# Mutating a nanobody against a tRNA-binding region

The target is a tRNA-binding region from Alphaproteobacteria, possibly one domain of a larger protein. Its binding site includes an acidic stretch, Glu95 to Glu98, and a mixed surface of basic Lys33 and Arg78, polar Gln54, and hydrophobic Phe75 and Leu88.

Target sequence: MSEAATISWADFEKVDIRSGTIVEAVPFPEARKPAYKLKIDFGEKIGIKKSSAQITRHYTPEQLIGKQVMAVVNFPPRQIGPFMSEVLTLGMPDEDGEVVLAAIDKPVPNGGKLF

The binder is a 122-residue nanobody whose three CDR loops contact this site.

Starting binder sequence: QVQLQESGGGLVQAGGSLRLSCAASGTDLSLLKTGWYRQAPGKERELVAGIKSSGRTDYADSVKGRFTISRDNAKNTVYLQMNSLKPEDTAVYYCAVKGFDYETMDANKYYWGQGTQVTVSS

A model of the two together, with the target as the first chain:
């Protein structure tokens, strides 16, 4: 595959990615695939947002509480059964295709903008 | 769009060999987990062999020592070399990759090929 098309700074800025702290993680039994329902604190301006994430292979709810993650905050919300998912918690696959979270290496304020 | 195309199936006598190919477009197989699955009539689809993005492989007990999965990154193709074939290996063989579906935001989405028939006669 040859090199993909390039983007502009304006293109990059369209995707609003913020740091947040997971404050709640519970099982999502209504989801068709294993997932957690998360509440993530993005600071005073953005607030606490809900996210559904398919991260049950590598993480327990206890491991998730207090963890700082990255999320896209400017997608339209998605209804998943009774749950409204408001942000996309970011991750990438490990060698088995199981999701590993994109996490914050050192503490940052909630709501920090990824540049 | 992710597309997978299997080839190499056919009719073979017991003890024979076949090599299946799974050519991919719209994705880079070196970054994903790819597997060969099979489904015999009246049975559930089962994993036969897998190759991880790292290149590590695993196999169902029923095919260990007889089947070998491999990947050619330059051709973006995964192979299943099937030796010492038995009538019990008769099935439709599918390749699948585990990827991300951007339309549904599903991180555990499997993309499947159309399947290729393998028939092992006794």
């Amino acid at each position: 595959m040859s090199e993909a098309a390039t983007i502009s700074w304006a293109d990059f800025e369209k995707v609003d990615i913020r740091s947040g702290t997971i404050v709640e993680a519970v099982p999502f039994p209504e989801a068709r695939k294993p997932a957690y329902k998360l509440k993530i604190d993005f600071g005073e301006k953005i607030g606490i947002k809900k996210s559904s994430a398919q991260i049950t292979r590598h993480y327990t709810p206890e491991q998730l509480i207090g963890k700082q993650v990255m999320a896209v905050v400017n997608f339209p919300p998605r209804q998943i059964g009774p749950f409204m998912s408001e942000v996309l918690t970011l991750g990438m696959p490990d060698e088995d295709g199981e999701v590993v979270l994109a996490a914050i290496d050192k503490p940052v304020p909630n709501g920090g903008k990824l540049f | 769009q992710v597309q997978l195309q299997e080839s190499g199936g056919g009719l073979v006598q017991a003890g024979g060999s076949l090599r299946l190919s799974c050519a991919a477009s719209g994705t880079d197989l070196s970054l994903l987990k790819t597997g060969w699955y099979r489904q015999a009539p009246g049975k559930e689809r089962e994993l036969v062999a897998g190759i991880k993005s790292s290149g590590r492989t695993d196999y169902a007990d029923s095919v260990k020592g007889r089947f070998t999965i491999s990947r050619d990154n330059a051709k973006n193709t995964v192979y299943l070399q099937m030796n010492s074939l038995k009538p019990e290996d008769t099935a439709v063989y599918y390749c699948a990759v585990k990827g991300f579906d951007y339309e549904t935001m599903d991180a555990n989405k499997y993309y499947w090929g159309q399947g290729t028939q393998v028939t092992v006669s006794s």

Residues are numbered sequentially along each chain, not by an antibody scheme. All structures and effects on binding described here are computed, not measured. Each variant is built on and compared with the template, the best design so far.

## 1. Leu32→Asn, Glu103→Leu, Lys109→Tyr and Tyr110→Asp

Of these binder residues, CDR3 Lys109 grazes target Lys33, while CDR1 Leu32 and CDR3 Glu103 and Tyr110 make no steady contact. The variant is predicted to bind worse and has no reliable pose. Peripheral residues may support loop shape, but no single mutation can be blamed.

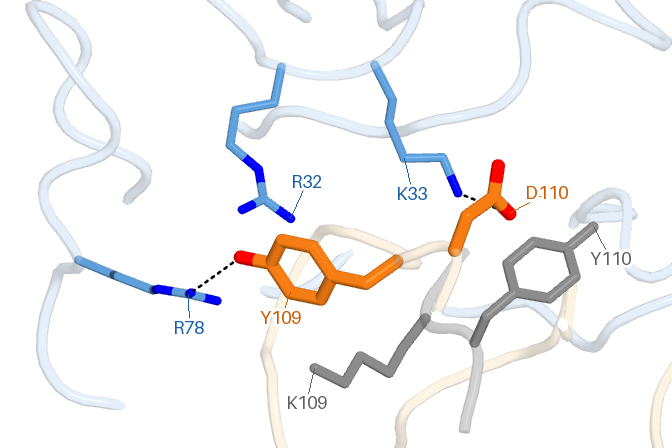
Lys109→Tyr and Tyr110→Asp near target Arg32, Lys33 and Arg78, with old side chains gray, new ones orange and target residues blue. Throughout, dashed lines are the polar contacts of just the one model drawn; a bond that most other predictions lack is treated as absent in the text.

## 2. Asp106→Thr and Asn108→Glu

In CDR3, Asp106 forms a salt bridge with target Lys33 and a hydrogen bond to target Gln54. Asn108 hydrogen-bonds to both through its backbone. The modelled interface deteriorates, and the binder's placement becomes uncertain. Losing the carboxylate at 106 is a plausible cause, although the mutations are not separated.

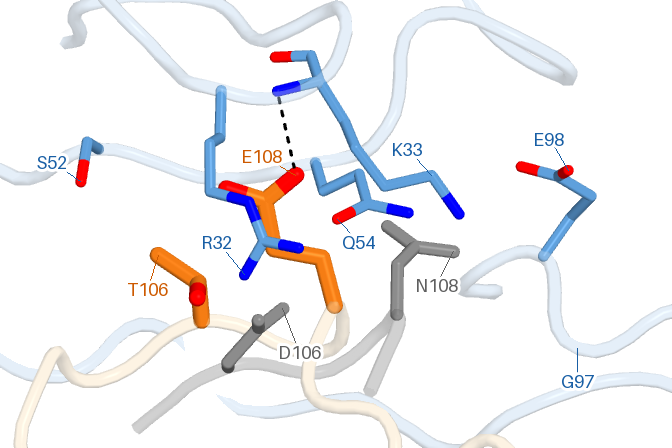
Asp106→Thr and Asn108→Glu near target Lys33, Gln54 and Glu98.

## 3. Lys33→Arg

The binder's Lys33, in CDR1, rests against target Asp96. With arginine, predicted binding is essentially unchanged, and the template stays. Arg33 adds a salt bridge to Asp96, while binder Asn108 stops packing against target Gln54, so gain and loss may cancel.

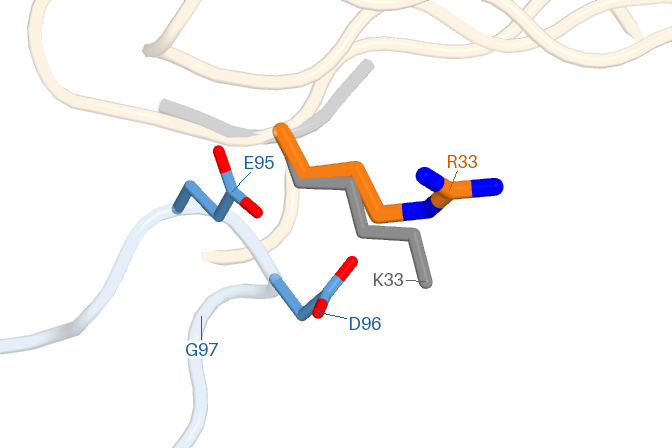
Binder Lys33→Arg beside target Glu95, Asp96 and Gly97.

## 4. Ser54→Thr

Ser54 in CDR2 touches and hydrogen-bonds to target Glu95. The mutation is predicted to be beneficial, and this variant becomes the template. Thr54 keeps both interactions, although binder Asn108 loses some contact with target Gln54. The contacts do not explain the gain, but threonine's branched side chain may hold the hydroxyl more firmly in place.

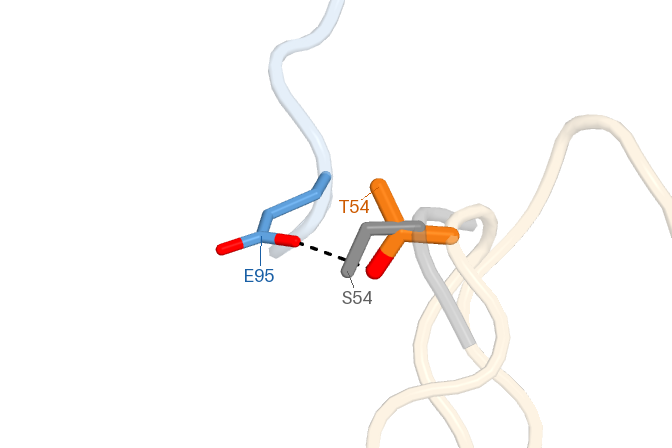
Ser54→Thr beside target Glu95.

## 5. Ser53→Asp and Arg56→Glu

Both CDR2 residues engage target Glu95, Ser53 through a hydrogen bond between backbones and Arg56 through a salt bridge. Predicted binding is sharply reduced, and no dependable pose emerges. Exchanging a favorable charge pair for two carboxylates probably makes CDR2 repel the acidic loop.

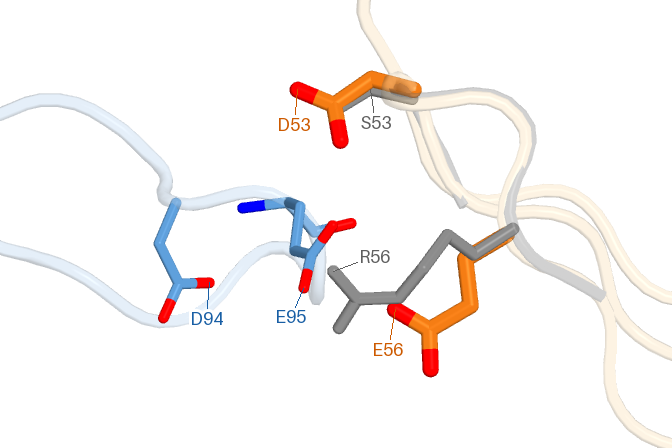
Ser53→Asp and Arg56→Glu, overlaid on the template's pose near target Asp94 and Glu95.

## 6. Ser53→Glu

This mutation alters only Ser53, the backbone partner of target Glu95, and retains Arg56. It is computed to be strongly unfavorable, leaving the complex poorly defined. A longer, acidic side chain likely suffers repulsion or crowding here, even though the original bond uses only backbone atoms.

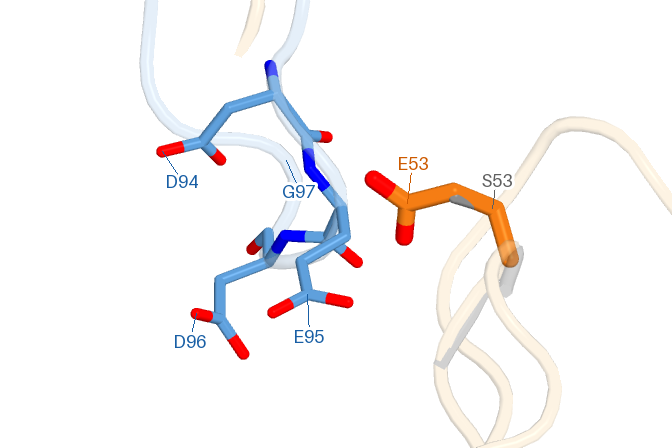
Ser53→Glu, overlaid on the template's pose near target Asp94 to Gly97.

## 7. Met105→Tyr

Met105 in CDR3 lies against the target's Phe75, Arg78 and Leu88. The substitution is predicted to be neutral and is not kept. Tyr105 touches Arg78 and Leu88 but not Phe75, suggesting that a ring is accommodated without fitting better than flexible methionine.

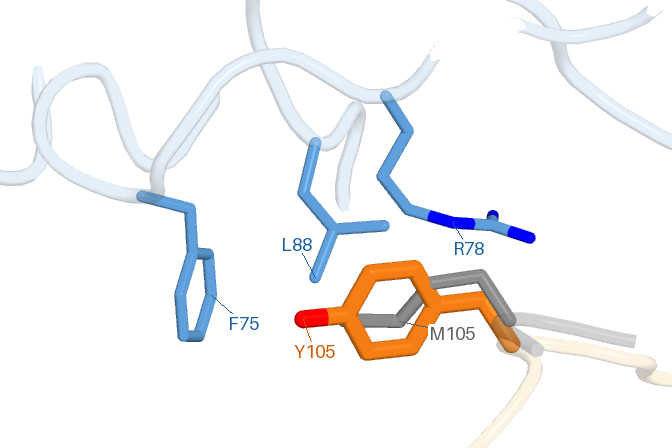
Met105→Tyr among target Phe75, Arg78 and Leu88.

## 8. Lys33→Ser, Ser53→Leu, Arg56→Ile and Asn108→Phe

In the template, binder Lys33 and Arg56 form salt bridges with target Asp96 and Glu95, respectively. The backbone of Ser53 bonds to Glu95, and that of Asn108 to target Lys33 and Gln54. This variant is predicted to bind much worse and cannot be placed reliably. Removing two positive charges and adding three hydrophobic side chains probably mismatches these polar surfaces, though the individual effects are unknown.

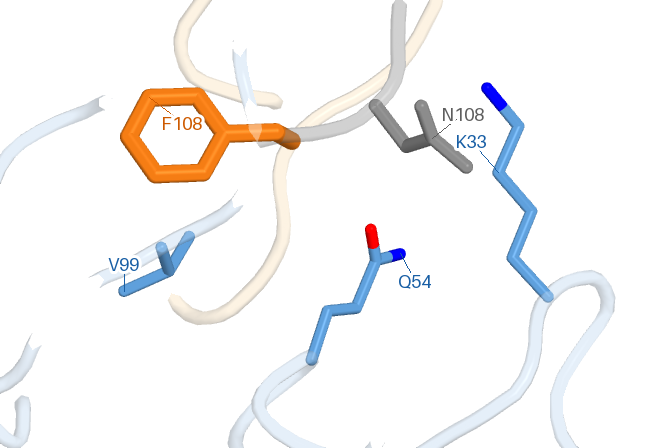
Asn108→Phe near target Lys33, Gln54 and Val99.

## 9. Thr54→Ile

Binder Thr54 contacts target Glu95 and hydrogen-bonds to it. With isoleucine, predicted binding is reduced and the pose is uncertain. Isoleucine shares threonine's branching but lacks its hydroxyl, which points to the hydrogen bond as an important feature.

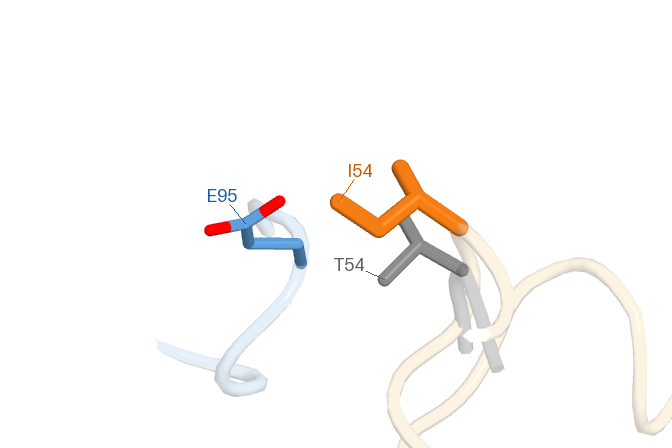
Thr54→Ile beside target Glu95.

## 10. Thr54→Tyr

Tyrosine now replaces the same threonine, hydrogen-bonded to target Glu95. The modelled interface deteriorates severely, with no trustworthy binding arrangement. Tyrosine has a hydroxyl, but carries it beyond a bulky ring. Taken together, the four residues tried suggest that this position needs a hydroxyl on a short side chain.

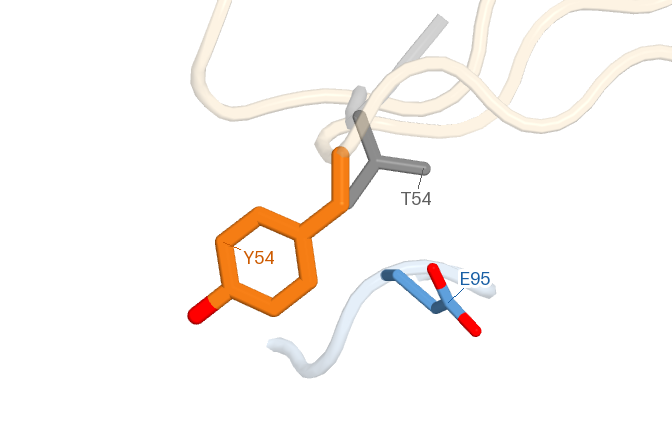
Thr54→Tyr beside target Glu95.

## 11. Thr104→Arg

The backbone of CDR3 Thr104 hydrogen-bonds to target Arg78. Predicted binding is about the same, so threonine stays. Arg104 only brushes Arg78, while binder Phe100 gains contact with target Pro93. The backbone bond appears dispensable, or its loss is offset.

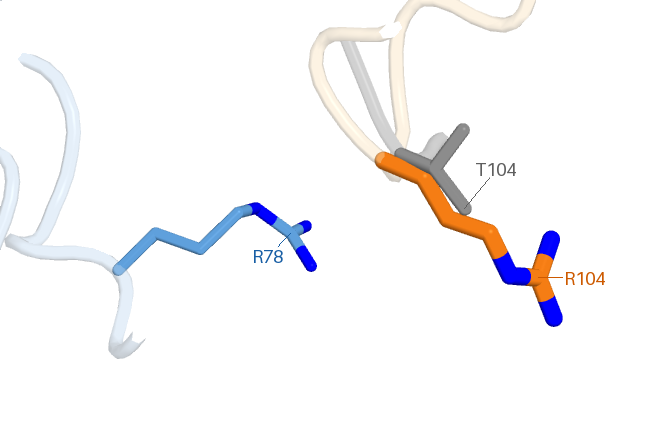
Thr104→Arg beside target Arg78.

## 12. Ser53→Thr and Arg56→Phe

These mutations revisit the CDR2 residues that hold target Glu95 by a backbone bond and a salt bridge. The pair is predicted to be highly deleterious, and the binding mode is unresolved. Phenylalanine cannot replace arginine's charge, and threonine may crowd position 53. Either could be responsible.

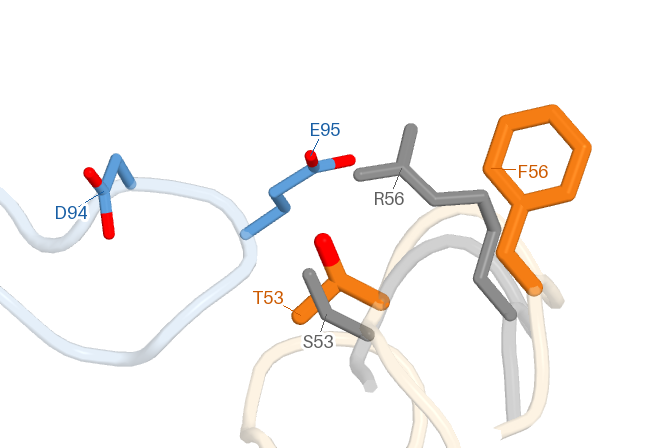
Ser53→Thr and Arg56→Phe near target Asp94 and Glu95.

## 13. Thr104→Val

Valine replaces the similarly shaped Thr104, whose backbone bonds to target Arg78. The effect is computed to be neutral, and the template is retained. The backbone bond survives, and binder Ala107 and Asn108 gain contacts with target Gln54. As with arginine, the side chain at 104 seems to matter little.

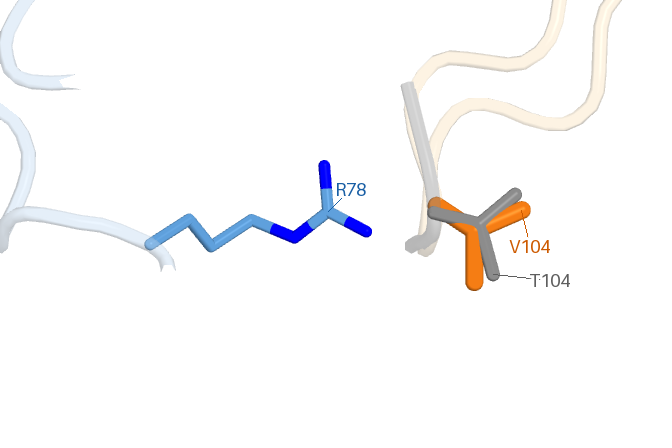
Thr104→Val beside target Arg78.

## 14. Asn108→Gln and Lys109→His

In CDR3, Asn108 makes backbone hydrogen bonds to target Lys33 and Gln54, and Lys109 lightly touches that lysine. The modelled interface improves, and both mutations enter the template.

Gln108 preserves the backbone bonds, packs against target Lys33 and hydrogen-bonds to the backbone of target Gly97. His109 remains peripheral, while binder Lys98 gains a bond to the backbone of target Asp96. Glutamine's extra reach may help link the two parts of the site, but its effect is not isolated from histidine's.

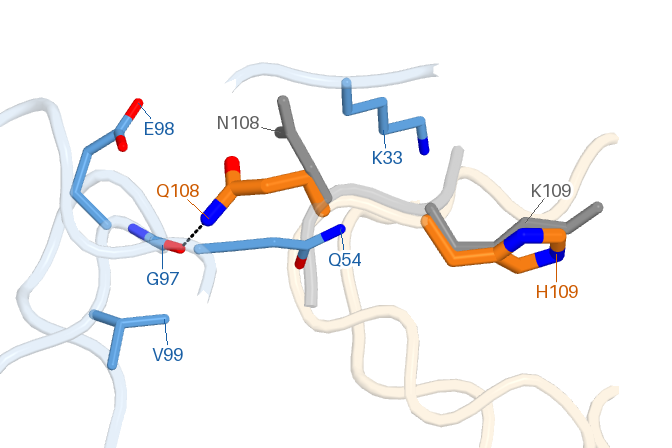
Asn108→Gln and Lys109→His near target Lys33, Gln54 and Gly97.

## 15. Asp28→Leu, Leu31→Thr, Lys33→Ile and Met105→Glu

In CDR1, Asp28 and Leu31 have no lasting target contacts, and Lys33 forms a salt bridge with target Asp96. CDR3 Met105 lies against target Phe75 and Arg78. The variant is predicted to bind better, and all four mutations are carried forward.

Leu28 makes no steady contact, Thr31 grazes target Pro93, and Ile33 trades the salt bridge for packing against target Glu95 and Asp96. Glu105 hydrogen-bonds to target Ser52 and Ser85 and touches Ile80. Elsewhere, binder Phe100 meets target Leu88, and Tyr102 engages target Phe75 and Arg78. Binder Lys52 and Lys98 lose some contacts, including the latter's salt bridge to target Glu98.

A plausible reading is that glutamate finds hydroxyl partners while the aromatic residues cover the hydrophobic patch. The gain, however, can be assigned only to the whole set.

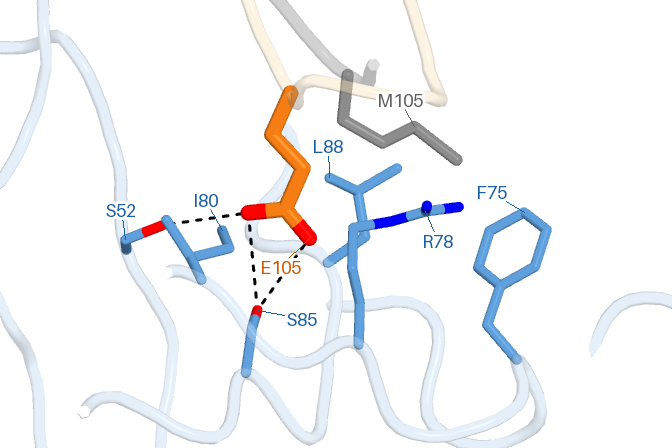
Met105→Glu among target Ser52, Phe75, Arg78, Ile80, Ser85 and Leu88.

## 16. Tyr102→Phe

Tyr102 in CDR3 packs against target Phe75 and Arg78 and hydrogen-bonds to the latter. Removing its hydroxyl is computed to be favorable, giving a new template. Phe102 keeps the packing, while the hydrogen bond and a salt bridge from binder Glu103 to Arg78 disappear. These losses do not explain the gain, though a nonpolar ring may be cheaper to bury beside Phe75.

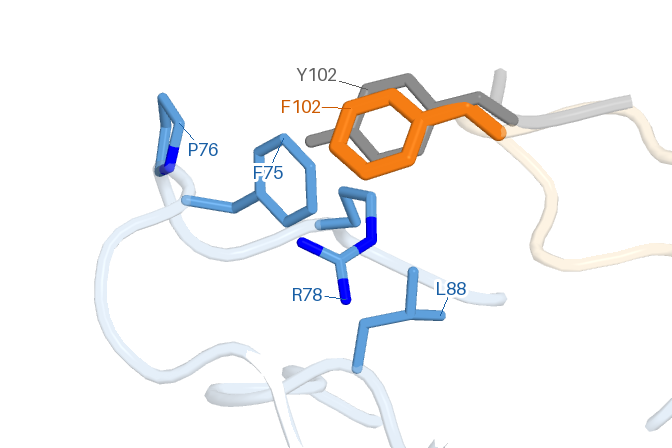
Tyr102→Phe near target Phe75, Pro76, Arg78 and Leu88.

## 17. Phe102→Trp

Binder Phe102 sits against target Phe75 and Arg78. Predicted binding is reduced with tryptophan, so phenylalanine stays. Trp102 additionally reaches target Leu88, and the backbone of binder Glu103 bonds to Arg78. However, binder Phe100 loses Leu88, and Glu105 loses its bond to target Ser52. The larger ring seems to displace useful neighbors.

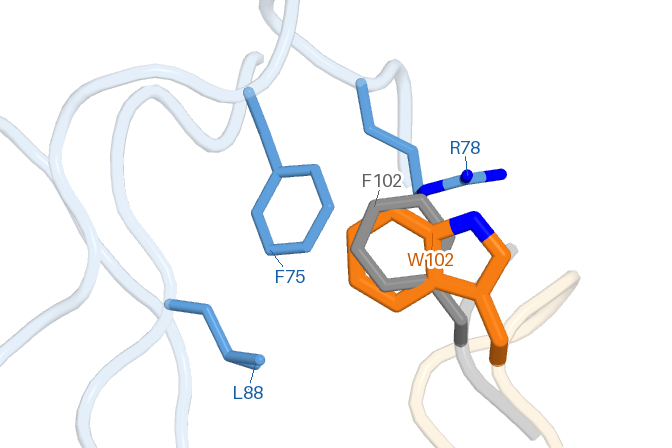
Phe102→Trp among target Phe75, Arg78 and Leu88.

## 18. Asp106→His

Binder Asp106 pairs with target Lys33 and hydrogen-bonds to target Gln54. The variant is predicted to bind far worse, with no well-defined pose. Histidine is larger and lacks the negative charge. This single mutation supports a need for the carboxylate, consistent with the earlier variant containing Thr106.

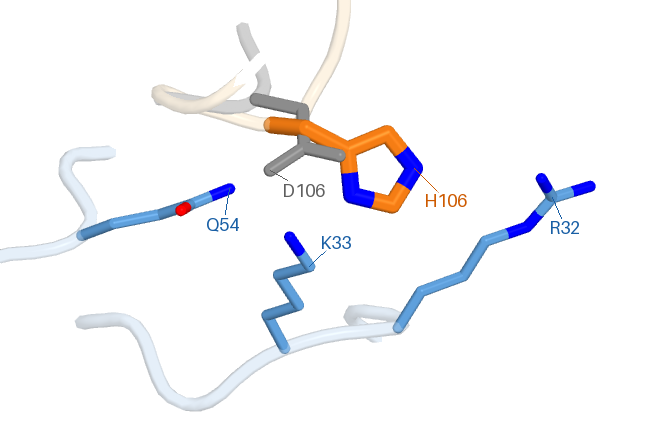
Asp106→His near target Arg32, Lys33 and Gln54.

## 19. Arg56→Glu, Lys98→Gln, Phe102→Leu and Glu105→Leu

Binder Arg56 pairs with target Glu95, Lys98 bonds to the backbone of target Asp96, and Phe102 touches target Phe75 and Arg78. Glu105 bonds to target Ser52 and Ser85, touches Ile80 and, in this template, forms a salt bridge with Arg78. The modelled interface deteriorates greatly, and the template stands.

Glu56 loses target contact, Gln98 shifts to target Gly97, Leu102 retains only Phe75, and Leu105 keeps its packing but no polar bonds. Binder Lys52 and Thr54 also lose contacts with Glu95. Weakening both the CDR2 and CDR3 anchors probably accounts for the decline.

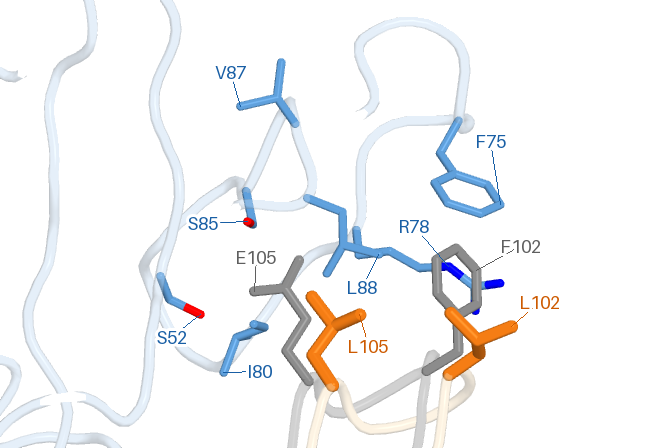
Phe102→Leu and Glu105→Leu near target Ser52, Phe75, Arg78, Ile80 and Ser85.

## The final design and what the target favors

The best design is variant 16, which carries Asp28→Leu, Leu31→Thr, Lys33→Ile, Ser54→Thr, Tyr102→Phe, Met105→Glu, Asn108→Gln and Lys109→His. It is predicted to bind far better than the starting nanobody, with a confidently modelled interface.

Final binder sequence: QVQLQESGGGLVQAGGSLRLSCAASGTLLSTLITGWYRQAPGKERELVAGIKSTGRTDYADSVKGRFTISRDNAKNTVYLQMNSLKPEDTAVYYCAVKGFDFETEDAQHYYWGQGTQVTVSS

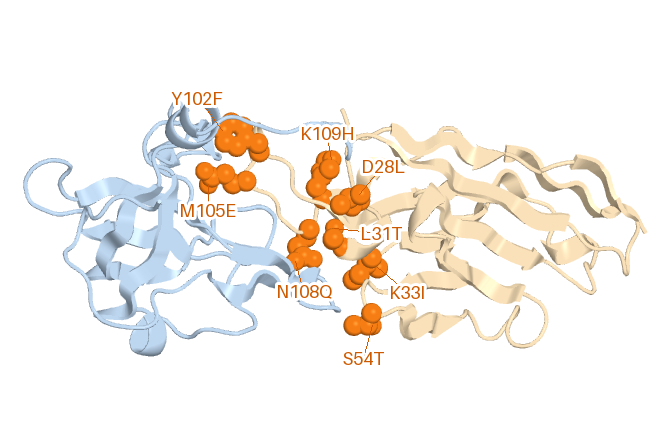
The final complex, with the target pale blue, the binder pale orange and side chains that differ from the start as orange spheres.

Around the target's Glu95 and Asp96, the predictions favor a short hydroxyl-bearing residue at binder position 54, preferably threonine, with positive charges retained at 52, 56 and 98. Isoleucine at 33 packs against the same acidic loop. Every variant replacing Ser53 or Arg56 is predicted to bind much worse, although only Ser53→Glu is tested alone.

At target Lys33 and Gln54, the predictions favor binder Asp106, supported by backbone bonds from Ala107 and Gln108. On target Phe75 and Arg78, they prefer phenylalanine at 102 to tyrosine or tryptophan, with Phe100 covering target Leu88. Glu105 suits the target's Ser52, Ser85 and Arg78, although it, Ile33 and Gln108 are each introduced only in combination. Position 104 tolerates varied side chains.

The changes to avoid, by these predictions, are acidic residues at 53 or 56, hydrophobic or bulky residues at 54, loss of the carboxylate at 106, and an oversized ring at 102.